User: The antibody Fv I'm looking at covers two helices and the adjoining loops on the response regulatory domain of YrkP, an uncharacterized transcriptional regulatory protein from Bacillus subtilis.

Target: RILVVEDDEDIGDLLEESLTRAGYEVLRAKDGKRALQLVNDSLDLVILDIMMPGISGIETCQHIRKSSNVPILFLTARSSTLDKTEGLLAGGDDYMTKPFSEEELHARVIAQL

Starting design: VH: DVQLKQSGPGLVQPSQSLSITCTVSGFSLTSYNVHWVRQSPGKGLEWLGVIQTDGTTLYNAAFISRLTISKDNSKSQVFFKMNSLQANDTGIYYCGREKGVWIIDYWGQGTSVTVSS VL: DIQMTQTTSSLSASLGDRVTISCRASQDIKNLLNWYQQKPDGTVKLLIYYADELQSGVPSRFSGSGSGTDYSLTISNLEQEDIATYFCQQVFSDNATFGGGTKLEIK

The predicted pose of the binder on its target:
Amino acid sequence: RILVVEDDEDIGDLLEESLTRAGYEVLRAKDGKRALQLVNDSLDLVILDIMMPGISGIETCQHIRKSSNVPILFLTARSSTLDKTEGLLAGGDDYMTKPFSEEELHARVIAQL
Amino acid sequence: DVQLKQSGPGLVQPSQSLSITCTVSGFSLTSYNVHWVRQSPGKGLEWLGVIQTDGTTLYNAAFISRLTISKDNSKSQVFFKMNSLQANDTGIYYCGREKGVWIIDYWGQGTSVTVSS
Amino acid sequence: DIQMTQTTSSLSASLGDRVTISCRASQDIKNLLNWYQQKPDGTVKLLIYYADELQSGVPSRFSGSGSGTDYSLTISNLEQEDIATYFCQQVFSDNATFGGGTKLEIK
């Protein structure tokens, strides 16, 4: 079971479709507040966009870590070394730069599972 | 039928230890985190700490030197121990189940604790 | 630590009234605020989580609102069972602090 946290509906749809085709059960959250409601022991991975309105992806990760050690894969802009560093310091496990291929998505998901 | 049942003493001597057992039913301690909260006379509620499903604990910094939270998943029990009690530790102590991130949806009945000299 | 202030410590109102209880945070808590009801017998229940989400089984006369540093719990059409003390709690920081409580009495 994978939680996809992404405010862009098109990117969220792409992630859900690709991961569902690969055989994963996908939950969607369009912001950090909803993501925090859905955190539980049944999640195997969280895919988390750094750039979101309201609670940022980095802040969302920090709060998730108050309750869970679930693997977190960040989605980040390619040019942001600072975001990658802050994400890992906040407790994230890996990152993936947008735009990404389906092959890269699946490889990073498998590595975290 | 989620329930948290608390046991433990009502009267404690100064400088002694407080021990409370929270016995849960209707859910598994491997699936839900459990928080501890107290209420002092004339004060509001104070968050004390949490034990997570994997046994990891987080404590309120003001209590970390004298508070230990542990659990036995197979017995469905969470254990609260606080050392060196003083008069201002008098109050009602609660355990509570977490849903989502730090939302306490079910609370125990409370354990009234009096620290008398 | 984030300070949570409920400036009204005690409030009296009549049955059927609409009551608003205020809670202010010392900094932006981004809607990560819960409301709890403590009955006179010590029983505690969750009413509202994350500022405005109604907990399952809580009557719809309870509602939460606010953002940033200013939050409110509203009880419409007060009933006798609403005699209680109401606490807000921020869960934005690692030390999840509570407000001082607002005791509601019905006259």

What is that surface like?

Advisor: One helix presents K33, L36 and Q37, and the other E59, H63, K66 and S67, with V39, I55 and N69 in loops, so it mixes charged, polar and hydrophobic groups. Numbering runs sequentially along each chain, without an antibody scheme. All structures and binding effects here come from a predictive model, and none is measured.

User: VL L32, in CDR-L1, packs against target L36, I55 and H63. Is the L32G mutant worth pursuing for binding?

Advisor: No, it is predicted to bind worse, and the model cannot place it with confidence. Glycine probably leaves a gap where leucine covers a largely hydrophobic patch.

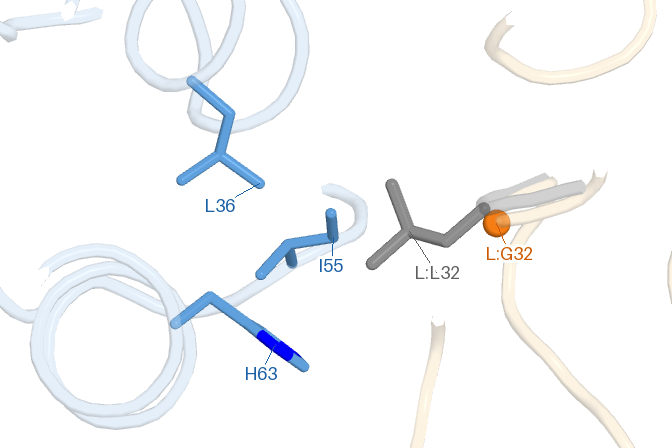
VL L32G beside target L36, I55 and H63, with the old side chain gray, the new one orange and target residues blue. Only one of the repeated predictions is pictured each time, with dashes for its possible hydrogen bonds; the text follows the consensus of the predictions, so the two can differ.

User: VH N33, in CDR-H1, hydrogen-bonds to the backbone of target S67. Is N33D likely to strengthen binding?

Advisor: No, it probably weakens it, and the predicted pose is uncertain. Aspartate has a similar shape but lacks asparagine's hydrogen-bond donor, which would matter if the partner is the backbone carbonyl.

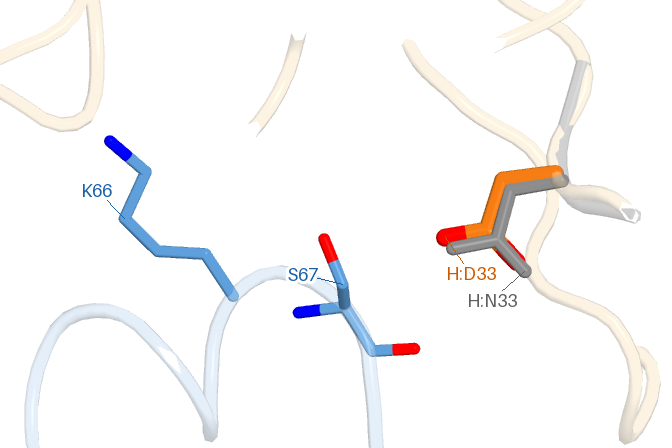
VH N33D with target K66 and S67.

User: VH K99, in CDR-H3, has no consistent target contact. Is binding preserved, improved or reduced following K99Y?

Advisor: Improved, by prediction, so this becomes the running best. The tyrosine packs on target Q37 and hydrogen-bonds to it, while VH W102 loses its bond to the target K66 backbone. The ring plausibly gives Q37 a broad surface to rest against, which the flexible lysine does not.

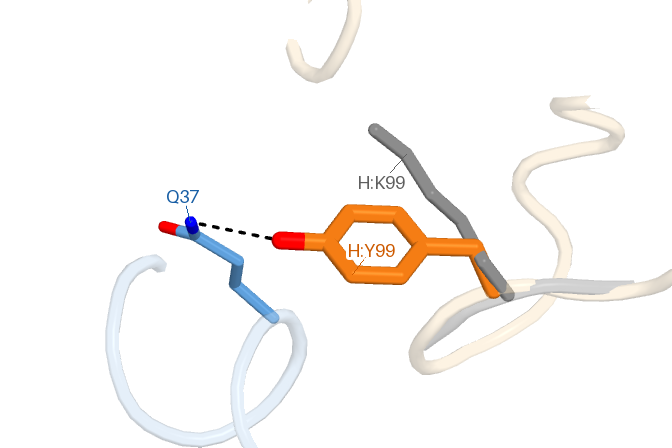
VH K99Y with target Q37.

User: In that design, framework residue VL Y49 also packs on and hydrogen-bonds to target Q37. Is Y49I worth pursuing?

Advisor: No, predicted binding is far worse, with no dependable pose. Isoleucine lacks both the flat ring and the hydroxyl, and either loss could be responsible.

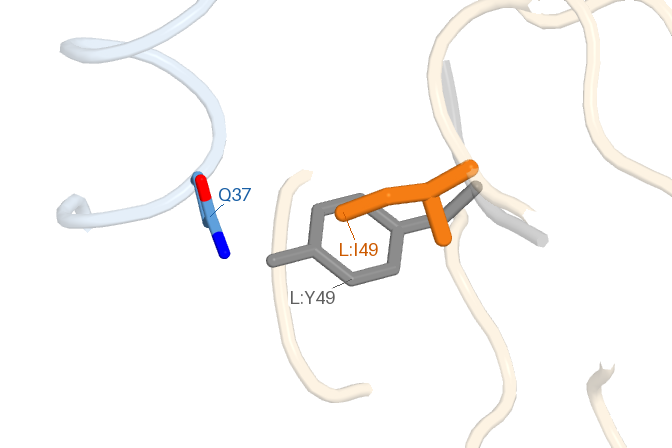
VL Y49I with target Q37.

User: VL N31, in CDR-L1, makes no lasting contact with the target. Is N31Q likely to strengthen binding?

Advisor: No, it is expected to weaken it greatly. The model settles on no clear binding mode, and the contacts don't explain why a slightly longer amide costs so much.

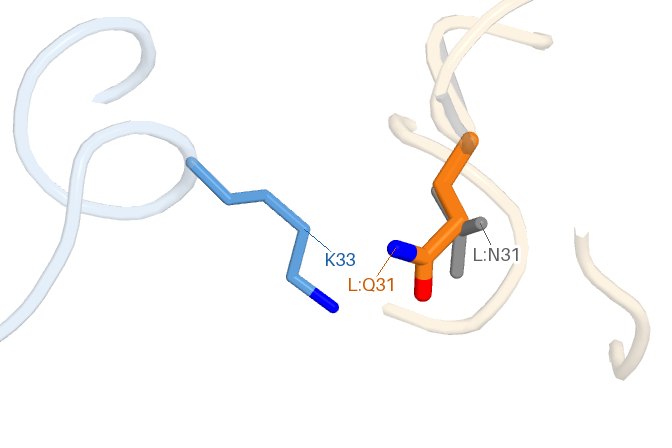
VL N31Q with target K33.

User: VH G100, in CDR-H3, only grazes target L36, Q37, V39 and S67. Does G100E preserve, improve or reduce binding?

Advisor: It sharply reduces predicted binding, and the complex is no longer reliably modelled. The loop lies close to the target here, so glutamate may have no room.

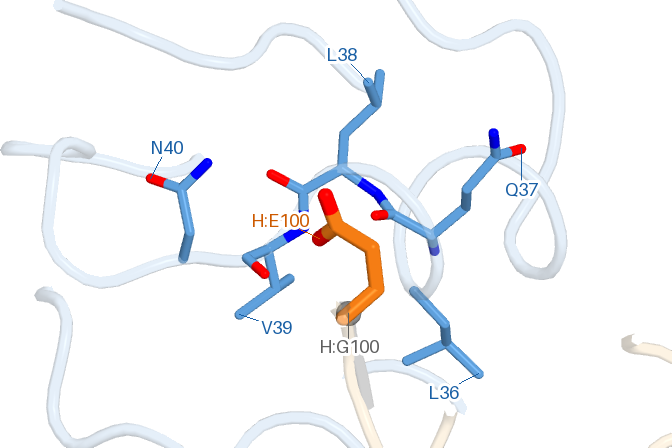
VH G100E with target L36, Q37, L38, V39 and N40.

User: VH Q52, in CDR-H2, lightly brushes target K66, S67 and S68 in the running best. Is Q52W worth pursuing?

Advisor: No, it is computed to bind far worse, without a trustworthy placement. A rigid indole is probably too bulky against this polar end of the helix.

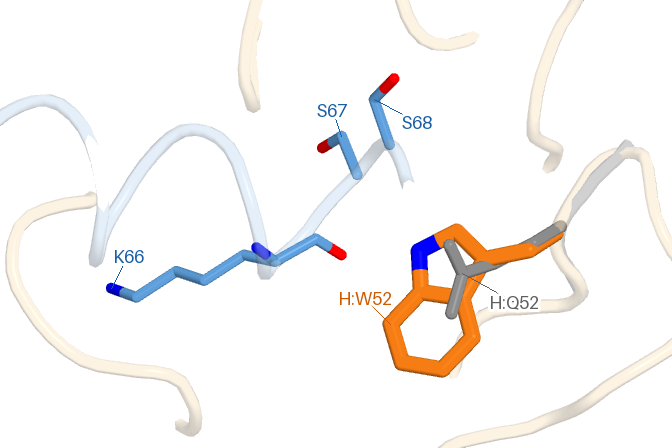
VH Q52W with target K66, S67 and S68.

User: Back at VH G100, with its faint contacts around target L36 and Q37, is G100K likely to strengthen binding?

Advisor: No, the prediction is much weaker binding and an unresolved pose. Both charges fare badly, which suggests a problem with size or with burying any charge.

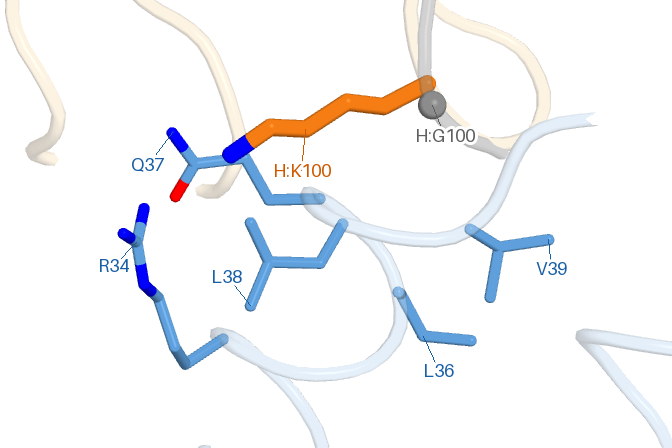
VH G100K with target R34, L36, Q37, L38 and V39.

User: VL L32 still rests on target L36, I55 and H63. Is binding preserved, improved or reduced following L32S?

Advisor: Greatly reduced in the model, which finds no convincing arrangement. Like glycine, serine is probably too small to cover the patch, and it adds a polar group there.

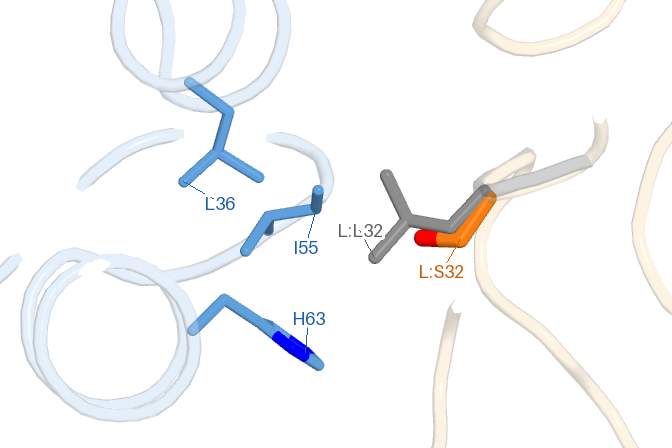
VL L32S with target L36, I55 and H63.

User: VH V101, in CDR-H3, packs on target L36, V39 and H63 and forms a backbone-to-backbone hydrogen bond with L36. Is V101L worth pursuing?

Advisor: No, its predicted binding is far worse and its position on the target is doubtful. Leucine is hydrophobic too, but its longer reach may push the loop out of a snug site and break the backbone bond.

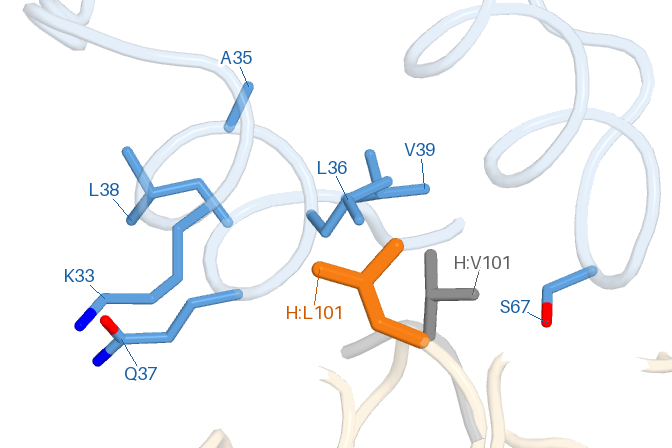
VH V101L with target K33, A35, L36, Q37, L38, V39 and S67.

User: VL Y50, in CDR-L2, packs on target K33, L36 and Q37. Is Y50V likely to strengthen binding?

Advisor: Yes, the model favors it, and it joins VH K99Y in the running best. Valine packs on K33 and Q37, no longer reaches L36, and makes a backbone hydrogen bond to K33.

Elsewhere, VH L58 gains packing on target K66 and VH W102 regains its bond there, while VH Y99 loses its Q37 contacts and VL E53 stops packing on K33. The gain may come from the whole Fv settling differently, more than from valine itself.

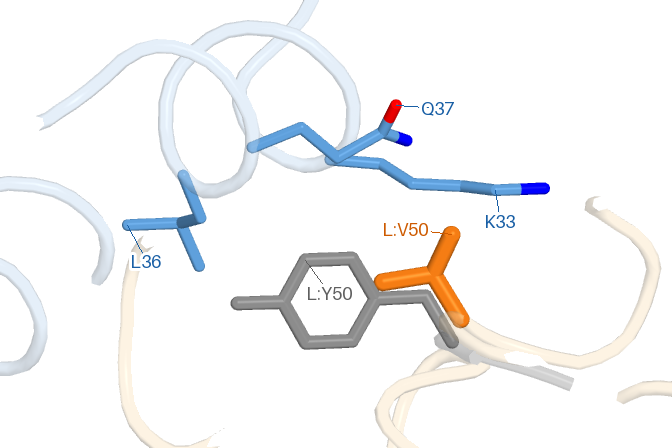
VL Y50V with target K33, L36 and Q37.

User: VH G100 still just skims target L36, Q37, V39 and S67. Is binding preserved, improved or reduced following G100I?

Advisor: Predicted binding is heavily reduced, and no firm pose emerges. With an uncharged side chain also failing, the likely requirement is glycine's small size or its backbone freedom.

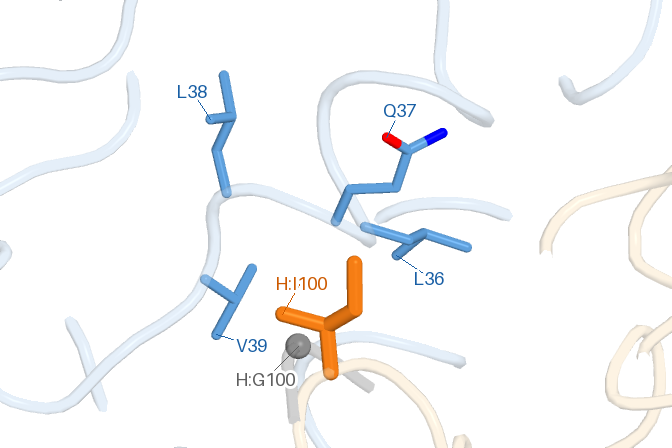
VH G100I with target L36, Q37, L38 and V39.

User: VL N31 now makes glancing contact with target K33. Is the N31F mutant worth pursuing?

Advisor: Yes, it is predicted to bind better and becomes the running best. Phenylalanine packs on target K33 and I55. A ring suits both lysine's hydrocarbon stem and isoleucine, so the benefit seems to be hydrophobic coverage that neither asparagine nor glutamine offers.

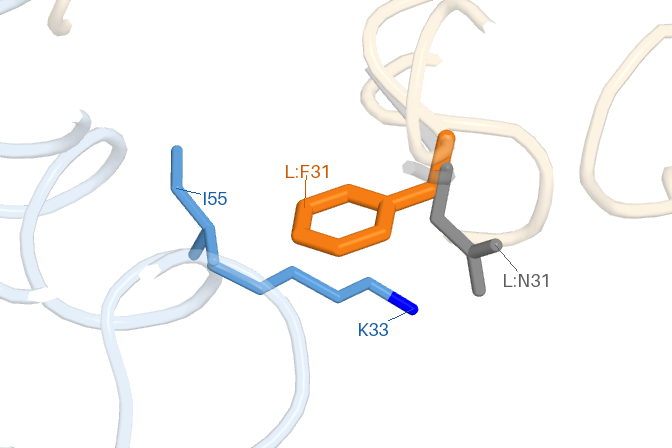
VL N31F with target K33 and I55.

User: VH L58, in CDR-H2, packs on target K66. Is L58D likely to strengthen binding?

Advisor: No, it probably weakens it. The modelled aspartate holds no consistent target contact, so packing is lost and no salt bridge replaces it. This position appears to meet the lysine's stem more readily than its charged tip.

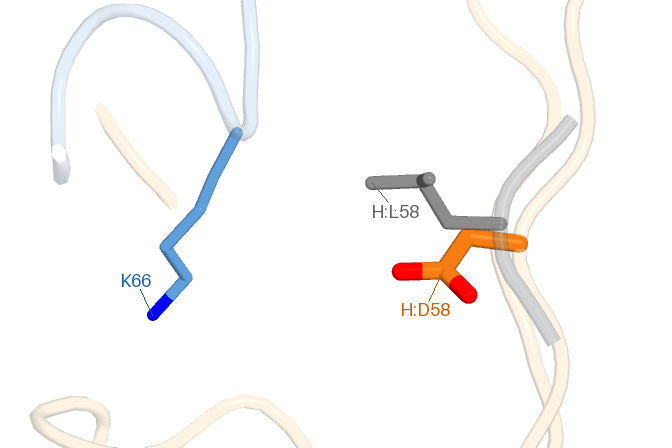
VH L58D with target K66.

User: VL V50 packs on target K33 and Q37. Is binding preserved, improved or reduced following the reversion V50Y?

Advisor: Improved, according to the prediction, so the running best has tyrosine again. It packs on K33, L36 and Q37 and makes a backbone hydrogen bond to K33. VL E53 gains packing and a salt bridge with K33, while VL S93 loses its backbone bond to target K66.

The earlier comparison favors valine, but VL F31 is now present and also leans on K33. The preference may depend on that neighbor, or may partly reflect variation between predictions.

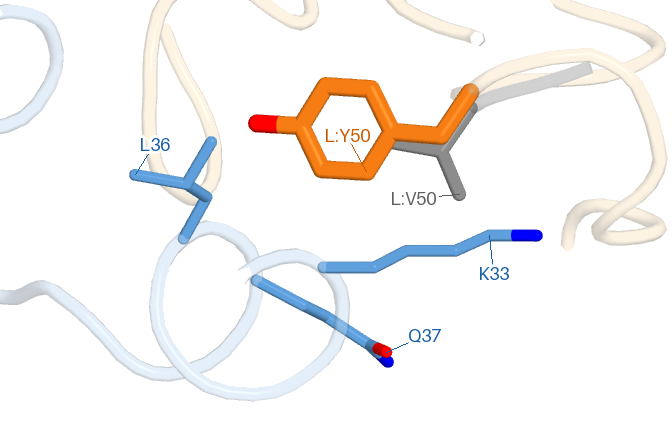
VL V50Y with target K33, L36 and Q37.

User: With VL Y50 packing on target K33, L36 and Q37 and bonding through the backbone to K33, is Y50F worth pursuing?

Advisor: Not for binding; it is predicted to be about the same, so tyrosine stays. Phenylalanine keeps those contacts, although VH V101 loses its packing on target S67. The hydroxyl appears dispensable.

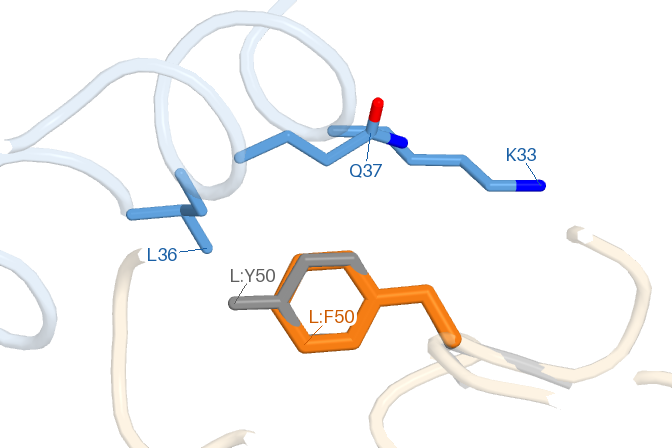
VL Y50F with target K33, L36 and Q37.

User: Which design is best overall?

Advisor: The one carrying VH K99Y + VL N31F, with VL Y50 as in the start. It is predicted to bind far better than the starting design, and its interface is confidently modelled. VH Y99 packs on target Q37 here without the hydrogen bond.

Final design: VH: DVQLKQSGPGLVQPSQSLSITCTVSGFSLTSYNVHWVRQSPGKGLEWLGVIQTDGTTLYNAAFISRLTISKDNSKSQVFFKMNSLQANDTGIYYCGREYGVWIIDYWGQGTSVTVSS VL: DIQMTQTTSSLSASLGDRVTISCRASQDIKFLLNWYQQKPDGTVKLLIYYADELQSGVPSRFSGSGSGTDYSLTISNLEQEDIATYFCQQVFSDNATFGGGTKLEIK

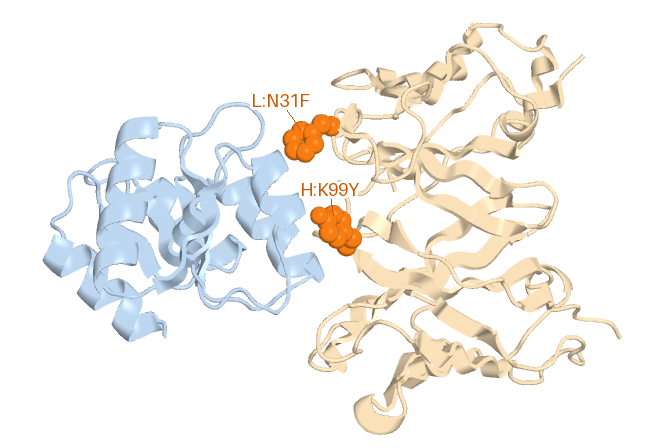
The whole final complex, with the target pale blue, the binder pale orange and the side chains that differ from the start as orange spheres.

User: What does this target want from a binder?

Advisor: The predictions favor aromatic rings around the K33 to Q37 stretch of helix: VH Y99 and VL Y49 on target Q37, VL F31 across K33 and I55, and, alongside F31, tyrosine or phenylalanine at VL 50. They also favor a close fit near target L36, V39 and H63, supplied by VH G100, VH V101 and VL L32.

Around target K66 and S67, they favor leucine at VH 58 and the amides of VH N33 and Q52, both bonded to target backbone in the final model. Salt bridges from VL D52 and E53 to target K33, and from VL K30 to target E59, are also modelled, though no mutation tests them.

The predictions argue against adding bulk at VH 52, 100 or 101, shrinking VL L32, putting isoleucine at VL 49 or glutamine at VL 31, and placing aspartate at VH 33 or 58, even with a target lysine nearby.